The target is a T9SS type A sorting domain-containing protein from an unclassified Aureispira, possibly just one domain of it. The binder is an antibody Fv, with residues numbered sequentially along each chain.

Target: MMDLSYELPEGLEKGQLVVTSTTGARMTQVALRNNVGQLTLNTKEWVSGIYFATLFCEGQEAKVFKIVIQK

Starting Fv: VH: EVQLEESGPELVRPGTSVKISCKASGYTFTNSFTGWVKQRPGHGFEWIGDIRPGDGYTTNNEKFRGKAILTADTSSSTAYMQLSSLTSEDSAVYFCAREDGNSAPGHYWGQGTSVTVSS VL: DIVLTQAAFSNPVTLGASASISCRSSKSLVNGFGITYLYWYLQKPGQSPQLLIYQASNRASGAPDRFSGSGSGTDFTLRISRVEAEDVGVYYCAQIYIYPATFGGGTKLEIK

Computed backbone of the complex, before any changes:
């Protein structure tokens, strides 16, 4: 389990968080309905490695961060 | 080995519904997205949507709203797509594919299910 | 929706020669870390699509080493060195950067 805190760009109330592996395969996708919030990702089945969490707002990438899983 | 086995060809009448199955083996079905793609001659491929079977989360192409409903049965490791209100425009080959996060997306495909809508 | 544009036919090539297939995207497919979400598939007659290239330039497991991909942002190329008869089919580019995922119209490889 991994807890994330997020904040959308000013004036935006919704978005999508998409997490992909290094090959671009989608690990999970979460609809974000608040400007600021928290969510928990179930990472139990994820192998050790690098993942990219991309925040999409209005159909565009607003932010992307790297997630490192070490097991 | 990863395998996706789709149900057999369907010949159906306009206005009816059909349900296509995709049985998965060789991987953890519940945590992998299973995607569905339509292929018609002259129209290429159209992505319909996908489902994560463990919680039933779906991502759907707006073009198929009201046409395709995606479900899954985790006890049988089988994904389903129901097509409703069939017309000749729904005559196509339908593929399921694994979009699992630890392999490249669309690396594994079913063999395709032919749906023919005719009177 | 992101539109991917391909020519319907490749320039005809002889067996053993090189072929190139182009794909153009209506929007950049590169994320903030430089990851490119463009994919190449081959569909041989009567078969399911098979993945050849993921993320613009990485060869998928099982794809012959004569296939390579390149490109930047919106313009992408699949190259086939030493074309073989088994390479006949339709080549599709696809993107999974912004949903809905979309495909190019396909390019049929012609051997003369």
């Amino acid at each position: 389990m991994m807890d994330l805190s997020y904040e959308l760009p000013e004036g935006l109330e919704k978005g999508q968080l998409v997490v992909t592996s290094t090959t671009g395969a989608r690990m999970t996708q979460v609809a974000l309905r608040n400007n600021v919030g928290q969510l928990t990702l179930n990472t139990k089945e994820w192998v050790s490695g690098i993942y990219f969490a991309t925040l999409f707002c209005e159909g565009q990438e607003a932010k992307v961060f790297k997630i490192v899983i070490q097991k | 080995e990863v395998q996706l086995e789709e149900s057999g060809p369907e010949l159906v009448r306009p206005g009816t519904s059909v349900k296509i199955s995709c049985k998965a083996s060789g991987y953890t079905f519940t945590n992998s997205f299973t995607g569905w793609v339509k292929q018609r001659p002259g129209h290429g491929f159209e992505w319909i949507g996908d489902i994560r079977p463990g919680d039933g989360y779906t991502t759907n192409n707006e073009k198929f709203r009201g046409k395709a409903i995606l479900t899954a049965d985790t006890s049988s490791s089988t994904a389903y797509m129901q097509l409703s209100s069939l017309t000749s425009e729904d005559s196509a080959v339908y593929f399921c594919a694994r979009e699992d996060g630890n392999s490249a997306p669309g690396h594994y495909w079913g063999q395709g299910t032919s749906v023919t809508v005719s009177s | 929706d992101i539109v991917l544009t391909q020519a319907a036919f490749s320039n005809p090539v002889t067996l053993g020669a090189s072929a190139s297939i182009s794909c153009r995207s209506s929007k950049s497919l590169v994320n903030g870390f430089g990851i490119t979400y463009l994919y190449w598939y081959l569909q041989k007659p009567g078969q399911s699509p098979q993945l050849l290239i993921y993320q613009a330039s990485n060869r998928a497991s099982g794809a012959p080493d004569r296939f390579s991909g390149s490109g930047s942002g919106t313009d992408f190329t699949l190259r086939i060195s030493r074309v073989e008869a088994e390479d006949v089919g339709v080549y599709y580019c696809a993107q999974i950067y912004i949903y809905p995922a979309t495909f190019g119209g396909g390019t049929k490889l012609e051997i003369k």

The site combines strands with a loop running from T22 to R26. Heavy D50 and heavy E99 form salt bridges with target R26, both chains meet the loop, and the light chain covers a hydrophobic patch around target F52, F56 and V64. All structures and binding effects here are computed, not measured. Each mutant is compared with the template, the best design up to that point.

## Mutant 1

With heavy R52->F and D100->H and light F33->Y and I98->Y, the complex is predicted to be tighter than the starting one. Light Y33 keeps the old ring's contacts with target F52, V64, F65 and K66, and adds a hydrogen bond to the K66 backbone. Light Y98 rests against target F56, which isoleucine only grazed. Heavy F52 gives up a hydrogen bond to target T28, while heavy H100 makes only light contact. Better coverage of the hydrophobic patch may help, but no substitution is isolated. This mutant becomes the template.

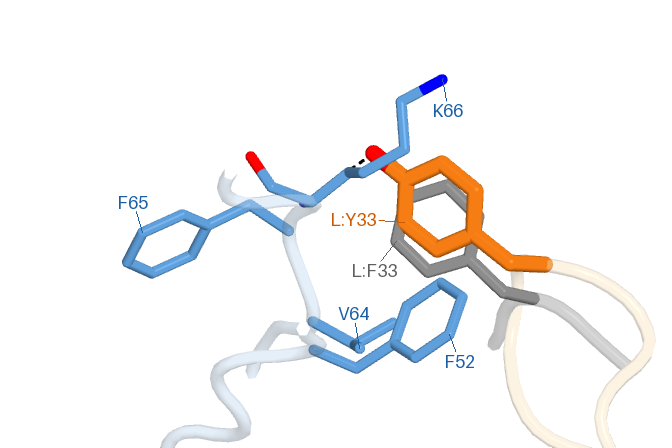
Light F33->Y beside target F52, V64, F65 and K66, with the old side chain gray, the new one orange and the target blue. Here and below, any dashes link polar atoms that lie close in one sampled model; only those that persist from model to model count as bonds in the text.

## Mutant 2

Taken alone, light Y37->F may well bind as tightly as the template, by prediction. The ring loses its hydroxyl and shifts its contact from target G24 to T20, so the hydroxyl appears dispensable. The template is unchanged.

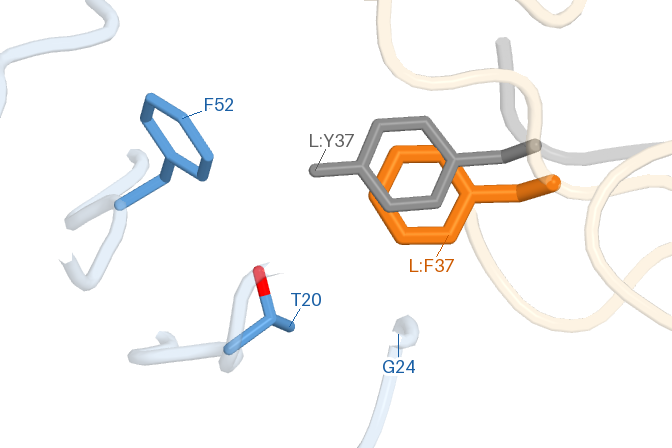
Light Y37->F with target T20, G24 and F52.

## Mutant 3

Heavy N102->D with light Y37->F and Y99->E is worth a look, because it improves predicted binding. Neither heavy N102 nor light Y99 had a stable contact in the template. Now heavy D102 hydrogen-bonds to target S21 and T23, and light E99 to target Q16. Carboxylates are good acceptors for such hydroxyl and amide groups. Light F37 again meets target T20 and was neutral alone, so the gain probably involves one or both acids. All three substitutions enter the template.

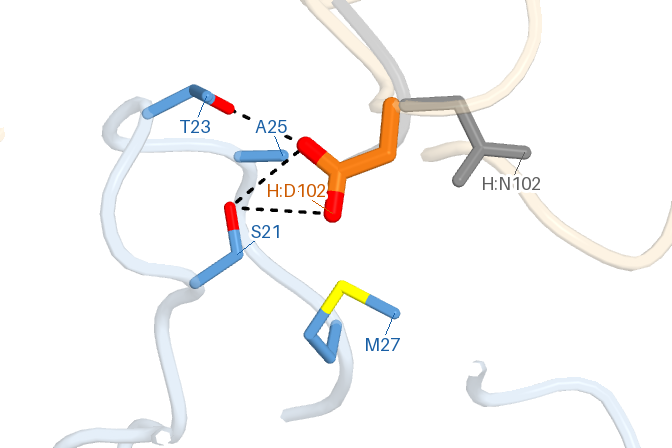
Heavy N102->D with target S21, T23, A25 and M27.

## Mutant 4

Heavy F52->S with light Y33->D and Y98->W is expected to weaken binding. Light W98 reaches beyond target F56 to G59, Q60 and E61, but light D33 retains only target F52, losing V64, F65 and K66. Heavy S52 loses a faint contact with target M27. A short, charged side chain on the hydrophobic patch is a plausible cause, and the mutant is set aside.

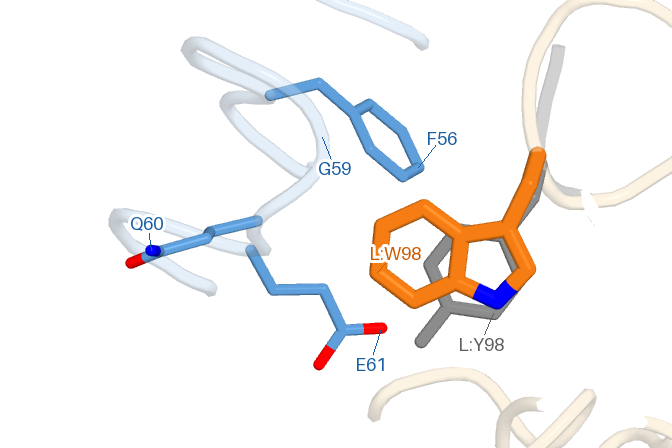
Light Y98->W with target F56, G59, Q60 and E61.

## Mutant 5

The complex with heavy N31->D is predicted to be about as tight as the template's. Asparagine lay against target E45, and aspartate puts a like charge near it. The expected repulsion has no evident cost, perhaps because water screens it. Heavy N31 stays.

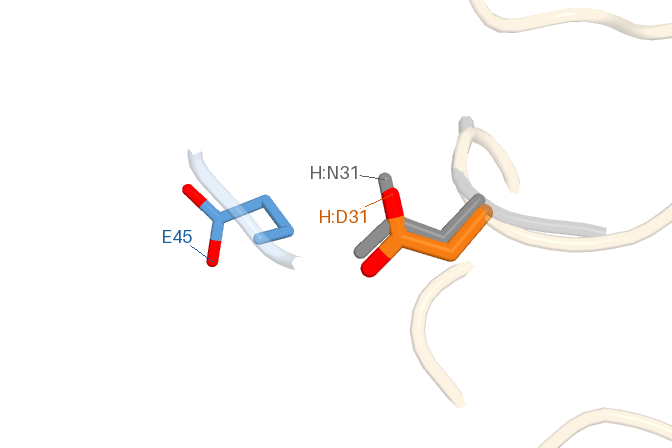
Heavy N31->D beside target E45.

## Mutant 6

On its own, light Y33->I may well match the template in modelled binding. Isoleucine keeps target F52 and V64 but loses F65 and K66, while the backbone of light G32 regains a hydrogen bond to target E61. Hydrophobic contact with F52 and V64 thus seems sufficient, with no need for a ring. The template keeps tyrosine.

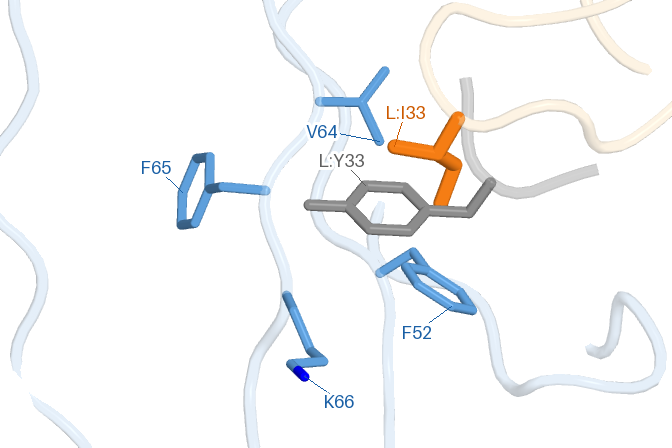
Light Y33->I with target F52, V64, F65 and K66.

## Mutant 7

Heavy A104->P deserves a look, because it strengthens predicted binding. Alanine had no lasting contact, whereas proline sits against target T23. Heavy E99 also gains contact with target A25 and a hydrogen bond to the R26 backbone. Proline restricts backbone rotation, so beside heavy P105 it may hold CDR-H3 in a shape that suits the target loop. This mutant becomes the template.

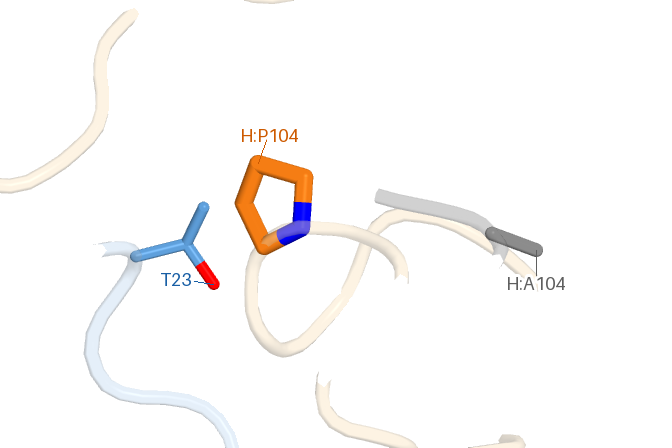
Heavy A104->P beside target T23, with the old binder laid onto the new pose.

## Mutant 8

Light Y98->F is expected to leave binding about as it is. Either ring lies against target F56, which suggests that the aromatic surface makes the contact and the hydroxyl adds little. Tyrosine is retained.

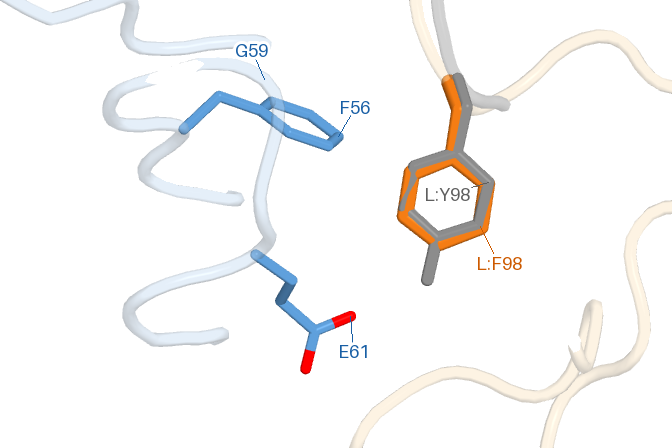
Light Y98->F with target F56, G59 and E61.

## Mutant 9

With heavy Y57->F and P104->A and light Y33->F, the modelled complex is less tight than the template's. Heavy F57 extends from target Q29 to V30 and A31 but loses the hydrogen bond to Q16. Heavy A104 loses target T23, and heavy E99 gives up the contacts it gained in mutant 7. Light F33 still covers the hydrophobic patch. Removing the proline is a likely cause, though the missing heavy Y57 hydroxyl may contribute. The template stands.

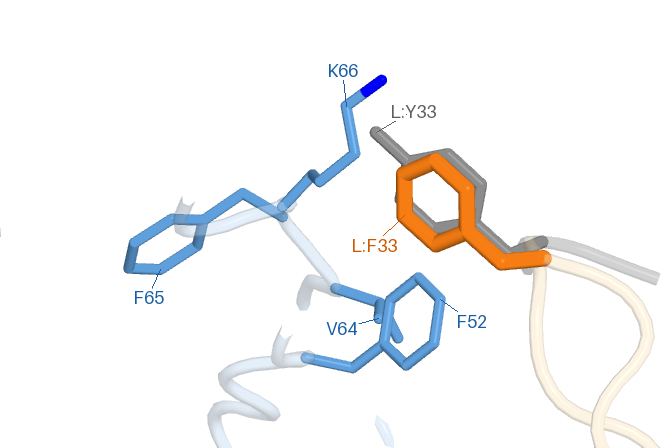
Light Y33->F with target F52, V64, F65 and K66.

## Mutant 10

Taken together, heavy D50->S and light I35->A and Q55->E are predicted to bind far less tightly than the template. Heavy S50 offers target R26 only a hydrogen bond in place of a salt bridge. Light E55, lacking glutamine's amide donor, loses hydrogen bonds to the backbone of target T22 and T23, though it forms one at G24. Light A35 still meets target F52, with a smaller side chain. Any of these could contribute, and none is kept.

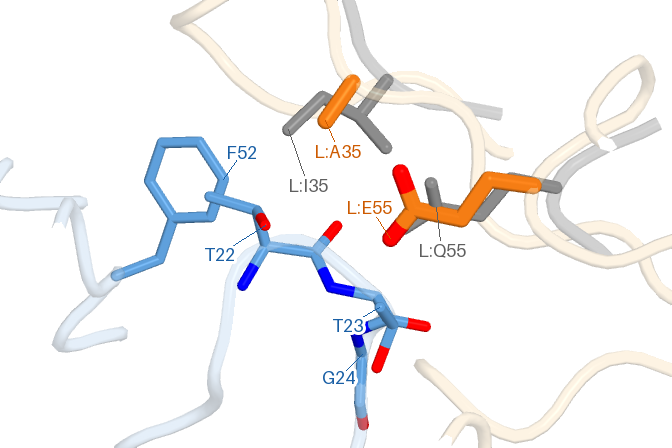
Light Q55->E and I35->A with target T22, T23, G24 and F52.

## Mutant 11

Light V30->A, T36->I and I96->D are worth a look, because they hardly move predicted binding. None of these positions holds a stable contact in the template, and afterwards only light A30 brushes target E61. Their marginal role probably explains the tolerance. Heavy P104 also loses contact with target T23, hinting that its value lies partly in loop shape. The template is unchanged.

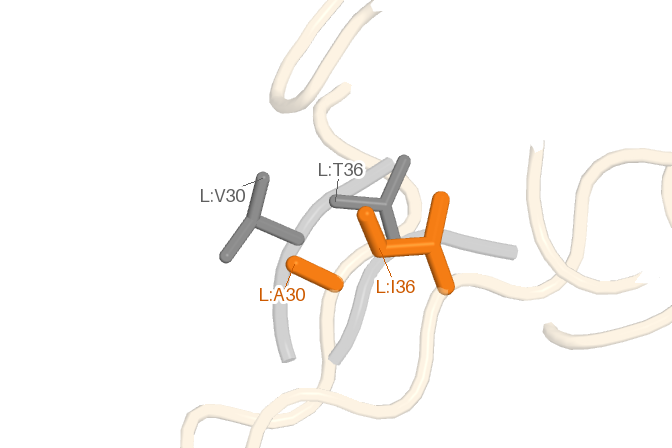
Light V30->A and T36->I, with no target residue close enough to be drawn.

## Mutant 12

Heavy E99->R with light Y97->K and Y98->T is expected to weaken binding greatly. The mutant cannot be placed reliably on the target, so its new contacts are unknown. In the template, heavy E99 pairs with target R26, both light tyrosines lie against target F56, and light Y97 hydrogen-bonds to target E61. Arginine would probably repel R26, and F56 loses its aromatic partners at the same time. The mutant is discarded.

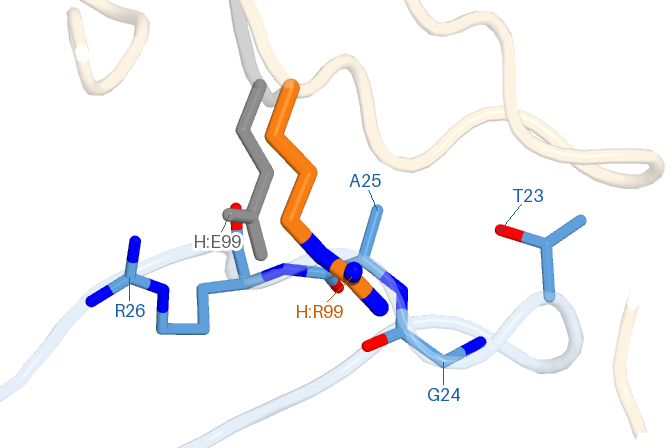
Heavy E99->R with target T23, G24, A25 and R26, the mutant laid onto the template's pose.

## Mutant 13

With heavy S103->A and light Y33->F and Y54->I, the complex is computed to be about as tight as the template's. Heavy A103 loses the backbone hydrogen bond to target T23, but heavy G101 gains one to the R26 backbone, possibly compensating. Light I54 meets target T23 as tyrosine did, and light F33 keeps the hydrophobic patch covered. The template remains the same.

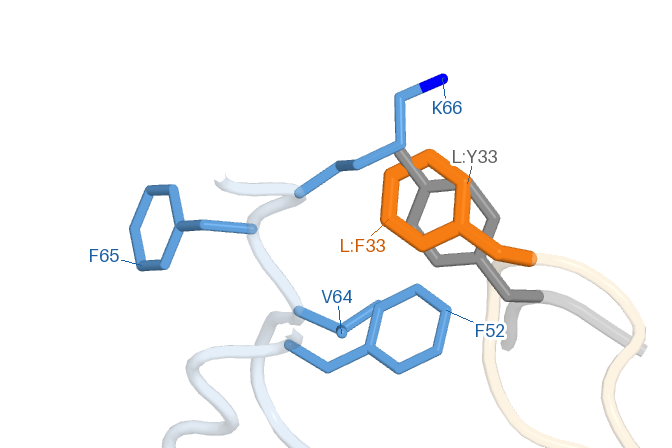
Light Y33->F against target F52, V64, F65 and K66.

## Mutant 14

In combination, heavy F52->Y, E99->S and S103->G and light Y33->F are predicted to bind far less tightly than the template. Heavy S99 loses both the salt bridge and the hydrogen bond to target R26, and only skims the loop. The other positions change little: heavy Y52 grazes target M27, heavy G103 keeps its backbone bond to T23, and light F33 covers the patch. Loss of the acid is therefore the likeliest cause. Nothing is carried forward.

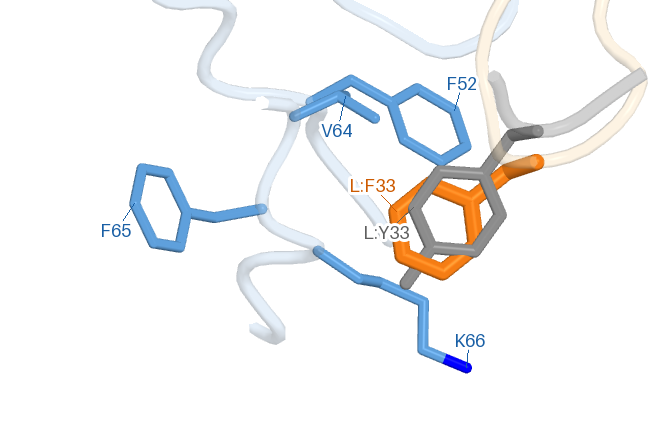
Light Y33->F beside target F52, V64, F65 and K66.

## Mutant 15

Heavy T34->I merits a look, because it leaves predicted binding essentially unmoved. Neither side chain has a stable target contact, and a new contact between light Y97 and target T54 brings no evident benefit. Threonine stays.

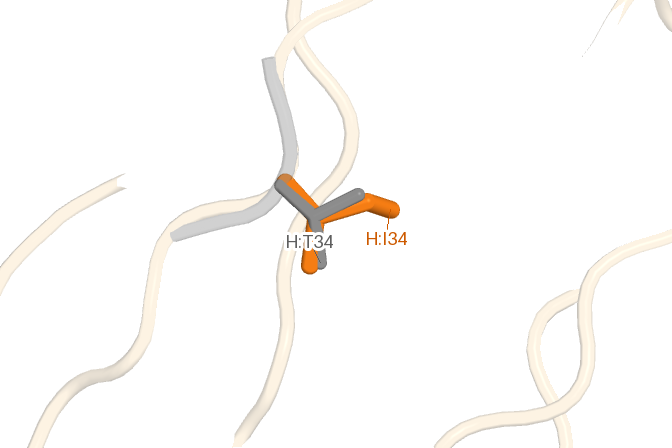
Heavy T34->I, with no target residue near enough to be drawn.

## Mutant 16

Heavy F33->R, Y57->R and S103->Y are expected to weaken binding sharply. Heavy F33 lay across target R26, T28 and Q29, and heavy Y57 met Q29 and Q16, whereas the arginines make only glancing contacts. Heavy E99 also loses its salt bridge to R26, perhaps disturbed by the added positive charge. Heavy Y103 keeps the backbone bond to target T23, so suspicion falls on the arginines. The mutant is set aside.

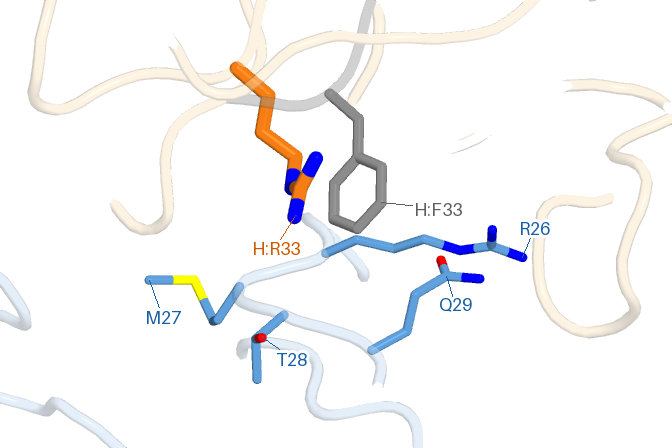
Heavy F33->R with target R26, M27, T28 and Q29.

## What the predictions favor

The best design is mutant 7, carrying heavy R52->F, D100->H, N102->D and A104->P and light F33->Y, Y37->F, I98->Y and Y99->E. Its predicted binding is far better than the starting Fv's, with moderate confidence in the modelled interface.

Final Fv: VH: EVQLEESGPELVRPGTSVKISCKASGYTFTNSFTGWVKQRPGHGFEWIGDIFPGDGYTTNNEKFRGKAILTADTSSSTAYMQLSSLTSEDSAVYFCAREHGDSPPGHYWGQGTSVTVSS VL: DIVLTQAAFSNPVTLGASASISCRSSKSLVNGYGITFLYWYLQKPGQSPQLLIYQASNRASGAPDRFSGSGSGTDFTLRISRVEAEDVGVYYCAQIYYEPATFGGGTKLEIK

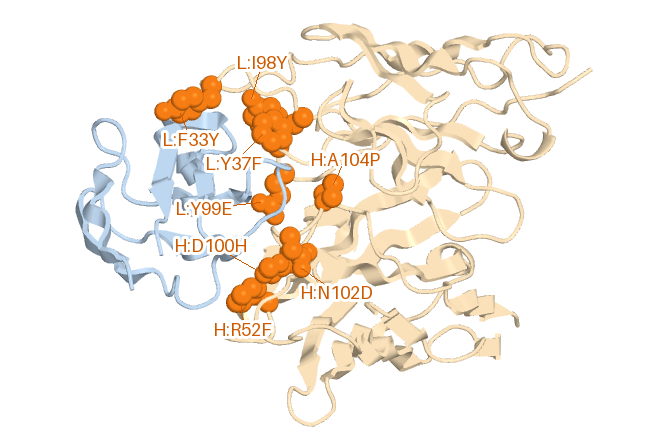
The final complex, with the target pale blue, the binder pale orange and side chains that differ from the start as orange spheres.

Around target R26, the predictions favor acids at heavy 50 and 99, with aromatic rings at heavy 33 and 57 along the adjoining strand. Every large loss involves removing or disrupting a salt bridge to R26, although always alongside other changes.

At the target loop, they favor proline at heavy 104 and support keeping glutamine at light 55 for its bonds to the backbone. Acids at heavy 102 and light 99 belong to an improved mutant, but their hydrogen bonds do not persist in the final model, so their role is less certain.

On the hydrophobic patch, they favor tyrosine, phenylalanine or isoleucine at light 33 against target F52 and V64, and aromatic rings at light 97 and 98 against F56. The hydroxyls at light 37 and 98 appear optional. The changes to avoid, on these predictions, are positive charge near target R26, loss of its acidic partners, and small polar or charged side chains on the hydrophobic patch.